Client: What surface of the target does this minibinder cover?

Consultant: A mostly helical face of Rubrerythrin-1 from Clostridiaceae, where aromatic and methionine side chains lie among charged ones. Every structure and outcome here is computed, with binding judged from modelled interfaces rather than measured.

Client: The target sequence is: MDLNLKGTKTEQNLYKTFAGESRARNKYTLYSEKARQQGYQYIASVFIETAMNELAHARRTFNDFLKLNKSTEENLMDAAMGEAFETEKLYKEFEETARKEGFIEVADFYKELREVEEEHKERFLSVLKNLKAGKMFRRDIPVKWHCMNCGYIHEGKEAPSPCPLCKFPQGYFEILCENYK

The starting binder, 63 residues long, is: SEEANRLADEKLRELRSLHNSGEADLDEVRDRFFDFLPDNDFTEVEQERFLKAFSKLMWSLAQ

Structure prediction before any mutation:
């Protein structure tokens, strides 16, 4: 059953709820880090468990009421546009303001943050391009495919379906990145 | 607010029309919306909602 939320106060409140639950999750994660530093490992665990509860509240809000979790293709575009806006407008403005007000370290933080967000945008758009082109599991030349579940490596134009070793589905294959070299 | 919703809806329809007529490509549509969004007194929640609506437009136009 679809909720007729568009334009309602309840819709606005659900967005506020998602924002607040998301903020609390991050806050409690950071409080847990402080608690561990201070030697309060049980208290740290209370914060982490509570942060996970906040995620569950946010999931209910985001998935079930607002229905914002769409197809992977739609979600990739949404993520890319959010990163682009942060890079090109929002954090650009925040950097300029901080610099004008004399908060140079904060301004430099925003400059560096924008550079990271630009990379995120490019990453999401590149993945989306490959997904739309049917290149998530097939390439025009042989490449090494790595199973994220068991580590099996296959060289070829197409990832195995299923993995020959662990029998996990094709979706567990990625192109091998040898970042450990 | 209801006025914010109407402003955003009107902008999205305008951008779709400009793209469909060939007057604006996808890069120009994005640039225009990115100028529109912070130039208004939208709340943080409104900005998030409208950016998500814009992402849906971009996905639709890229089909």
């Amino acid at each position: 059953m679809d909720l007729n939320l568009k334009g309602t106060k309840t819709e606005q409140n659900l967005y506020k709820t998602f924002a607040g639950e998301s903020r609390a999750r991050n806050k409690y994660t950071l409080y847990s880090e402080k608690a561990r530093q201070q030697g309060y490992q049980y208290i740290a665990s209370v914060f982490i468990e509570t942060a996970m509860n906040e995620l569950a509240h946010a999931r209910r809000t985001f998935n079930d009421f607002l229905k914002l979790n769409k197809s992977t293709e739609e979600n990739l575009m949404d993520a890319a546009m959010g990163e682009a806006f942060e890079t090109e407008k929002l954090y650009k403005e925040f950097e300029e303001t901080a610099r004008k007000e004399g908060f140079i370290e904060v301004a430099d933080f925003y400059k560096e943050l924008r550079e990271v967000e630009e990379e995120h945008k490019e990453r999401f758009l590149s993945v989306l391009k490959n997904l739309k082109a049917g290149k998530m599991f097939r390439r025009d030349i042989p490449v090494k495919w790595h199973c994220m579940n068991c580590g099996y490596i296959h060289e070829g134009k197409e990832a195995p379906s299923p993995c020959p070793l662990c029998k996990f589905p094709q979706g567990y294959f990625e192109i091998l990145c040898e970042n450990y070299k | 607010s209801e006025e914010a919703n109407r402003l955003a809806d009107e902008k999205l329809r305008e951008l779709r029309s400009l793209h469909n007529s060939g007057e604006a490509d996808l890069d120009e549509v994005r640039d225009r919306f990115f100028d529109f969004l912070p130039d208004n007194d939208f709340t943080e929640v409104e900005q998030e909602r409208f950016l998500k609506a814009f992402s849906k437009l971009m996905w639709s136009l890229a089909q």

Round one puts histidine in place of Phe34, which rests against target Ala84, Phe85, Glu88 and Lys89, and glutamine in place of Lys52, which touches target Leu68 and pairs with Asp78. Does the binder gain or lose affinity?

Consultant: It loses predicted affinity, and no reliable pose emerges. Lost hydrophobic packing, a lost salt bridge or both could be responsible. The start remains the baseline, our best design so far.

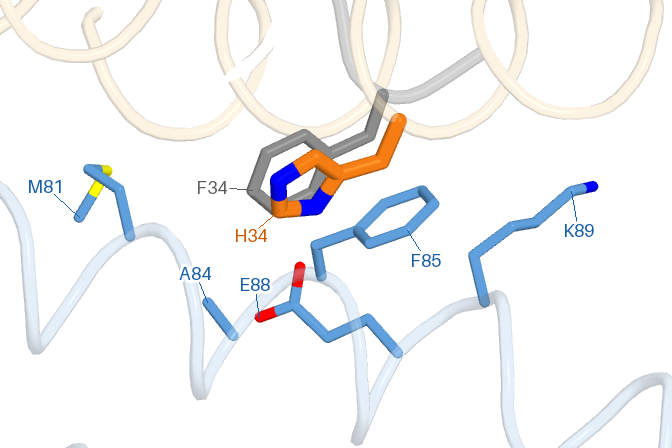
Histidine in place of Phe34 near target Phe85 and Lys89, with the old side chain gray, the new orange and target residues blue. Only one of the repeated predictions is pictured each time, with dashes for its possible hydrogen bonds; the text counts only contacts that most of the models share.

Client: Binder Phe54 only grazes target Met81. Does tyrosine in its place give the target a stronger partner?

Consultant: No, a weaker one is predicted, with no dependable pose. The added hydroxyl may be awkward to bury, though so slight a contact explains little.

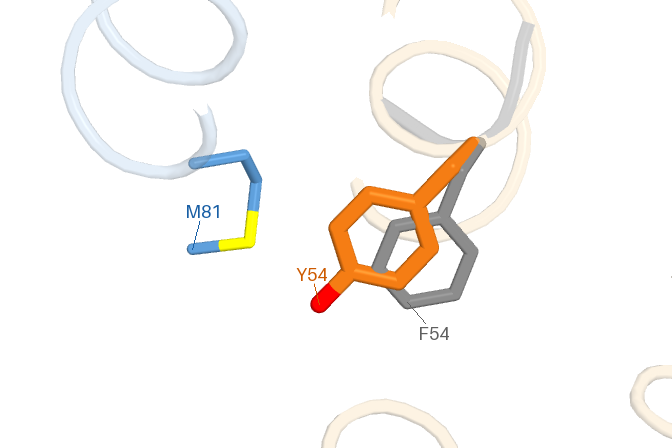
Tyrosine in place of Phe54, overlaid on the earlier pose beside target Met81.

Client: Imagine aspartate in place of Leu51, which lies against target Phe85. How would affinity compare?

Consultant: Computed affinity is lower, and the binder's placement is uncertain. A carboxylate probably pays too much to shed water against an aromatic ring.

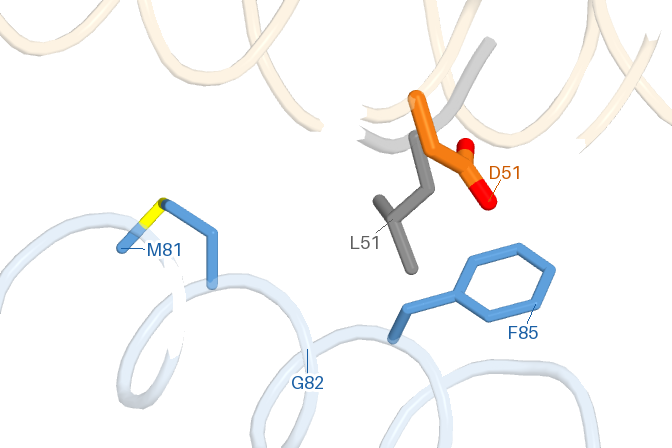
Aspartate in place of Leu51, near target Met81, Gly82 and Phe85.

Client: How is the favourability of binding affected by alanine in place of Phe34 and leucine in place of Phe54, the rings by target Phe85 and Met81 respectively?

Consultant: It is predicted to go down, again without a trustworthy pose. Both mutations remove aromatic bulk, so either could loosen the packing.

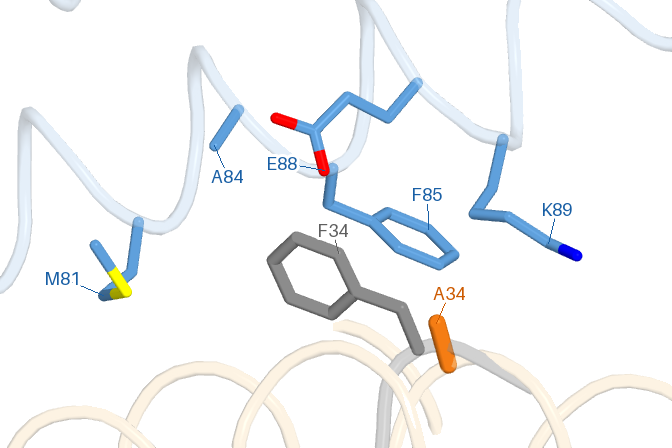
Alanine in place of Phe34, overlaid on the earlier pose near target Ala84, Phe85, Glu88 and Lys89.

Client: Binder Trp59 leans on target Glu73, Glu74 and Met77. Is tyrosine in its place predicted to be an improvement?

Consultant: Yes, and it becomes the baseline. Tyrosine keeps those contacts and hydrogen-bonds to target Glu73, which probably suits this acidic edge, although binder Ser55 loses its hydrogen bond to target Asp78.

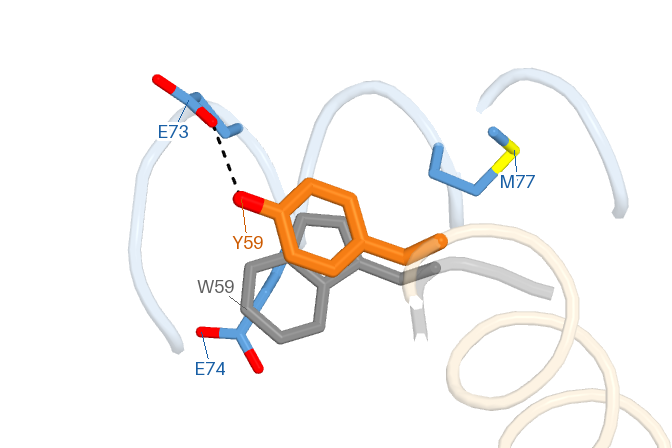
Tyrosine in place of Trp59, beside target Glu73, Glu74 and Met77.

Client: Binder Arg30 touches target Met81 and forms a salt bridge with Glu88, near the like-charged Lys121. With tyrosine in its place, and histidine in place of Phe34 beside target Phe85, is binding less or more avid?

Consultant: Far less avid, by prediction, with no settled pose. Losing a charge pair and a hydrophobic ring together plausibly undermines the second helix's grip.

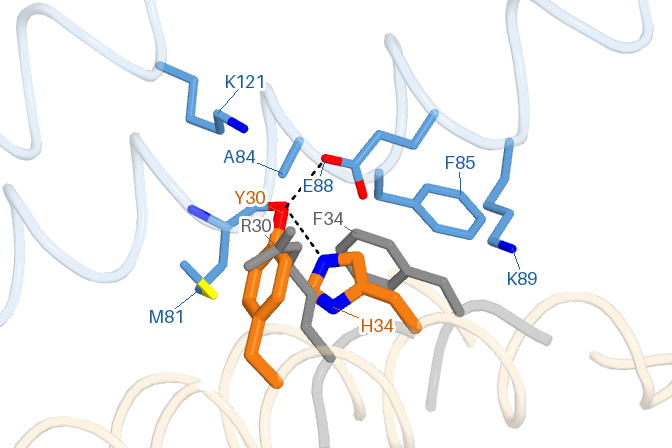
Tyrosine in place of Arg30 and histidine in place of Phe34, near target Met81, Phe85 and Glu88.

Client: Take phenylalanine in place of Glu48, which contacts target Tyr15, and methionine in place of Leu51, on target Phe85. Is affinity gained or lost?

Consultant: Modelled affinity is gained, and both mutations join the baseline. Phe48 lies against target Tyr15, while Met51 reaches target Met81 as well as Phe85. Target Asp78 gains packing from binder Lys52 and regains its bond to binder Ser55. Fuller hydrophobic coverage likely helps, though neither mutation can be credited alone.

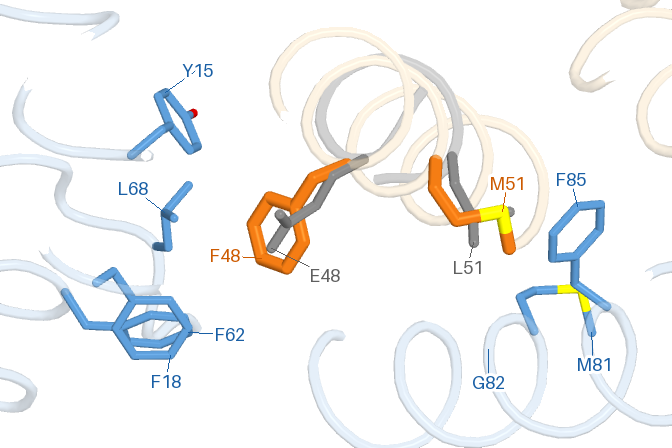
Phenylalanine in place of Glu48 and methionine in place of Leu51, near target Tyr15, Phe18, Met81 and Phe85.

Client: Binder Asp35 forms a salt bridge with target Lys89. Does tyrosine in its place make a stronger partner?

Consultant: No, an equivalent one is expected, so aspartate stays. The ring rests against that lysine, perhaps making up for the lost charge pair.

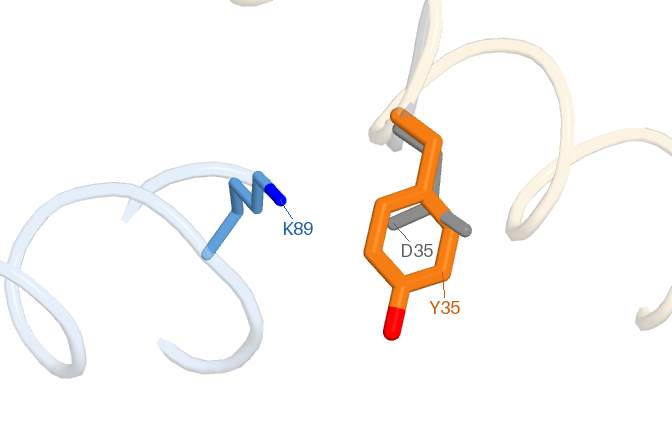
Tyrosine in place of Asp35, beside target Lys89.

Client: Suppose the only difference is histidine in place of Asp31, whose negative charge sits near target Glu88. How does affinity compare?

Consultant: Predicted affinity is higher, and His31 is carried forward. It hardly contacts the glutamate, so relief of repulsion is the likely reason. Binder Phe48 also picks up target Leu68.

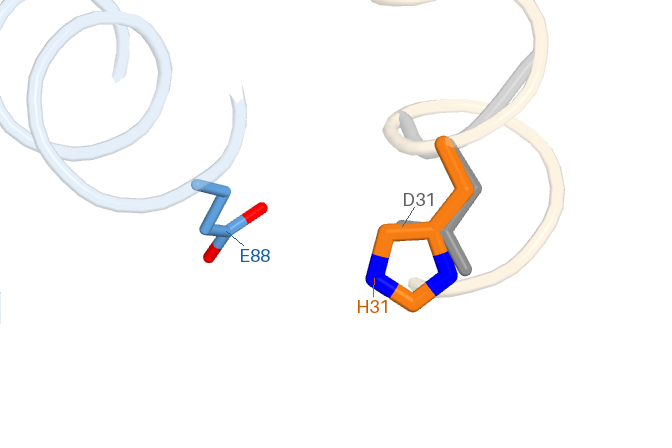
Histidine in place of Asp31, beside target Glu88.

Client: What does tyrosine in place of His31, which just brushes target Glu88, do to the favourability of binding?

Consultant: It is essentially unaffected in the model, so histidine stays. Tyrosine makes similarly faint contact, and binder Gln63 gains a hydrogen bond to target Lys132. Apparently the main need at position 31 is to avoid negative charge.

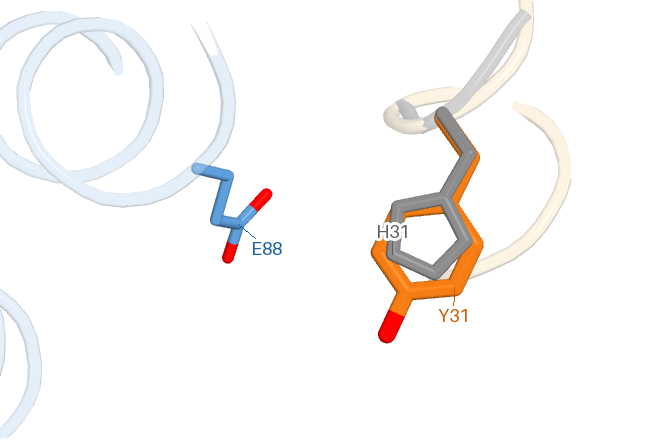
Tyrosine in place of His31, beside target Glu88.

Client: Next comes methionine in place of Pro38, currently against target Lys89, with serine in place of Lys56, which has no consistent target contact. Is that an improvement?

Consultant: Yes, a predicted improvement, and both enter the baseline. Met38 spreads across target Phe85, Lys89, Leu90 and Glu93. Binder Glu44 pairs with target Arg23, and binder Lys52 hydrogen-bonds to the backbone of target Leu68. Binder Phe34 trades target Glu88 for Lys89, while binder Ser55 leaves target Met81. Methionine's flexible reach is a plausible cause, but this round doesn't isolate it.

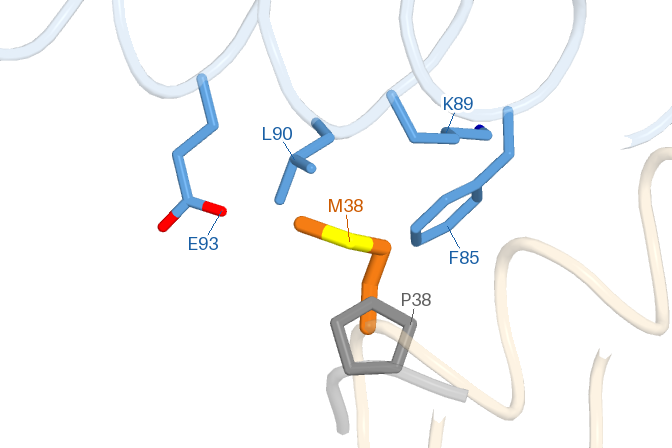
Methionine in place of Pro38, among target Phe85, Lys89, Leu90 and Glu93.

Client: Consider phenylalanine in place of Arg30, the partner of target Glu88, and methionine in place of Arg49, which lies along target Tyr15. Does that bind less or more avidly?

Consultant: Much less avidly, as computed. Phe30 touches target Met81 and Ala84, and Met49 keeps target Tyr15, but the salt bridge is gone. Target Leu68 also loses its contact with binder Phe48 and its hydrogen bond to binder Lys52. Nonpolar contact seemingly cannot replace what the two arginines supply.

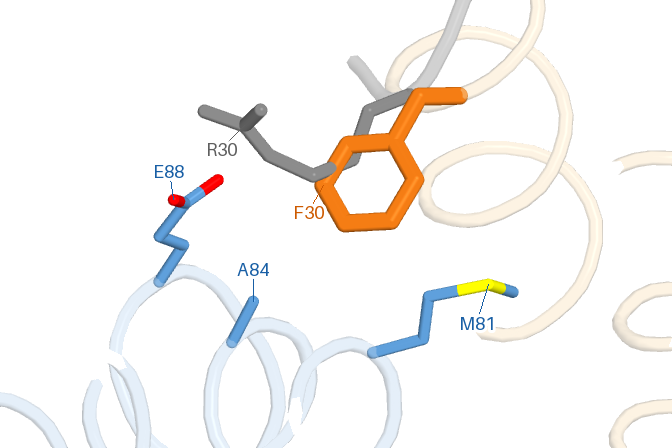
Phenylalanine in place of Arg30, near target Met81, Ala84 and Glu88.

Client: Is affinity gained or lost with methionine in place of Arg49, on target Tyr15, plus asparagine in place of Met58, which nestles against target Met77 and Met81?

Consultant: The prediction is a loss. Met49 retains the tyrosine contact, but Asn58 scarcely reaches either methionine, probably being too short and polar. The same links to target Leu68 disappear, so the shared mutation at 49 may contribute too.

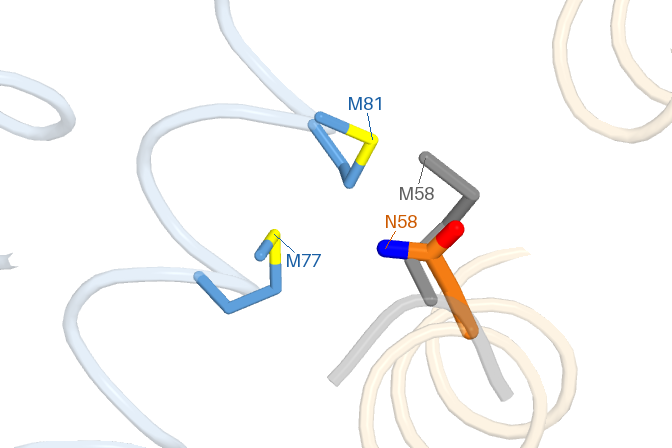
Asparagine in place of Met58, beside target Met77 and Met81.

Client: Binder Phe48 now contacts target Tyr15, Phe18 and Leu68, and binder Ser55 hydrogen-bonds to target Asp78. Do aspartate in place of Phe48 and tryptophan in place of Ser55 make a stronger partner?

Consultant: No, a far weaker one is predicted. Asp48 hydrogen-bonds to target Tyr15 but brings like charge near Asp78, while Trp55 abandons that aspartate for target Met77. The salt bridge to target Arg23 also goes. Repulsion and lost packing probably outweigh new contacts made by binder His31 and Phe34.

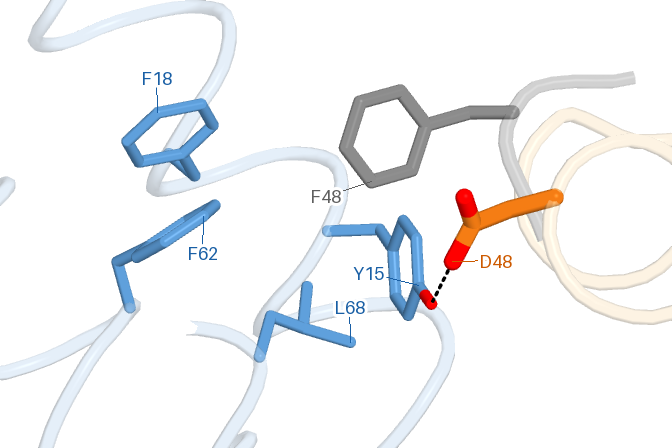
Aspartate in place of Phe48, near target Tyr15, Phe18, Phe62 and Leu68.

Client: Picture methionine in place of Gln47, which skims target Phe85, and methionine in place of Phe48, on that same Tyr15 patch. How would affinity compare?

Consultant: Expected affinity is lower, even though Met47 settles on target Phe85 and binder Arg49 pairs with target Glu11. Met48 keeps target Tyr15 and Phe18 but misses Leu68, and binder Lys52 loses its packing against target Asp78. A ring may fill the patch better, though either mutation could be at fault.

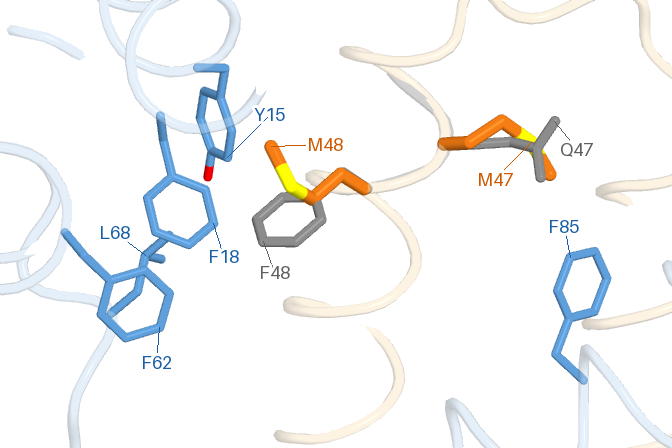
Methionines in place of Gln47 and Phe48, near target Tyr15, Phe18, Leu68 and Phe85.

Client: How does the favourability of binding respond to valine in place of Phe34, which covers target Ala84, Phe85 and Lys89?

Consultant: It falls steeply in the model. Valine still meets target Phe85 and Lys89 but loses Ala84. This single mutation isolates position 34, suggesting that being hydrophobic isn't enough without the ring's size and shape.

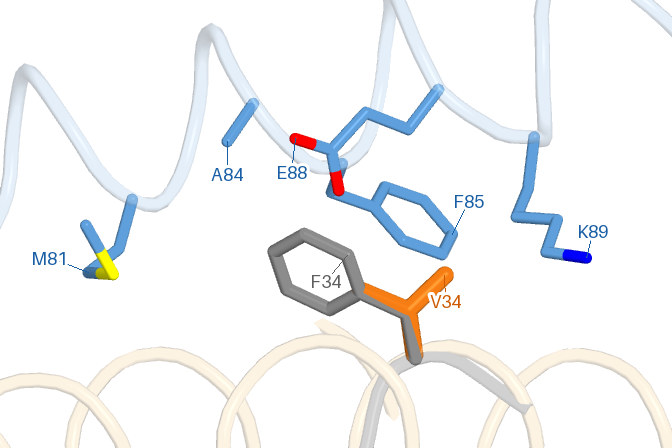
Valine in place of Phe34, near target Ala84, Phe85 and Lys89.

Client: Would tyrosine in place of Arg30, paired with target Glu88, and lysine in place of Arg49, on target Tyr15, improve on the baseline?

Consultant: No, that is a predicted step backward. Tyr30 touches target Met81 and hydrogen-bonds to Glu88, and Lys49 keeps target Tyr15 while pairing with Glu11, but binder Phe54 slips off target Met81. A neutral hydrogen bond may be a poor substitute for arginine's salt bridge, though the two mutations can't be separated.

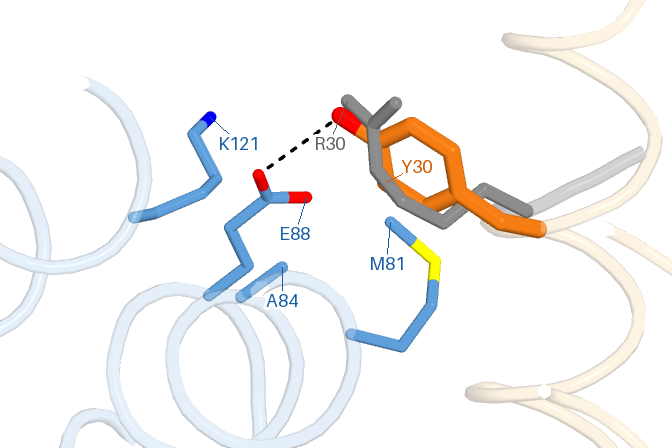
Tyrosine in place of Arg30, near target Met81, Glu88 and Lys121.

Client: Which design comes out best overall?

Consultant: The one from round eleven, carrying His31, Met38, Phe48, Met51, Ser56 and Tyr59. It is predicted to bind far better than the start, with a confidently modelled interface. Its sequence is: SEEANRLADEKLRELRSLHNSGEADLDEVRHRFFDFLMDNDFTEVEQFRFMKAFSSLMYSLAQ

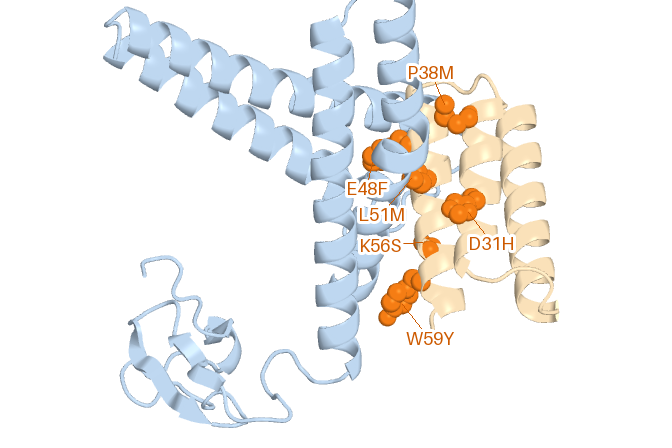
The whole final complex, with the target pale blue, the binder pale orange and side chains that differ from the start as orange spheres.

Client: So what does this target want from a binder?

Consultant: The predictions favor broad nonpolar coverage from the binder's second and third helices. That means phenylalanine at 34, with Leu37, Met38 and Met51, around target Phe85; methionine at 58 and phenylalanine at 54 by target Met81; and an aromatic ring at 48 against target Tyr15, Phe18 and Leu68.

Around that core, they favor polar partners for the target's charges: Arg30 for target Glu88, Lys52 and a small Ser55 for target Asp78, Tyr59 for target Glu73, and Glu44 for target Arg23. Arg49 is best retained beside target Tyr15, while position 35 accepts aspartate or tyrosine.

They disfavor negative charge at binder positions 31 and 51, a smaller side chain at 34, and an added hydroxyl at 54. Acid at 48, bulk at 55, a short polar residue at 58 and loss of Arg30 also look unfavourable, though that evidence comes only from paired mutations.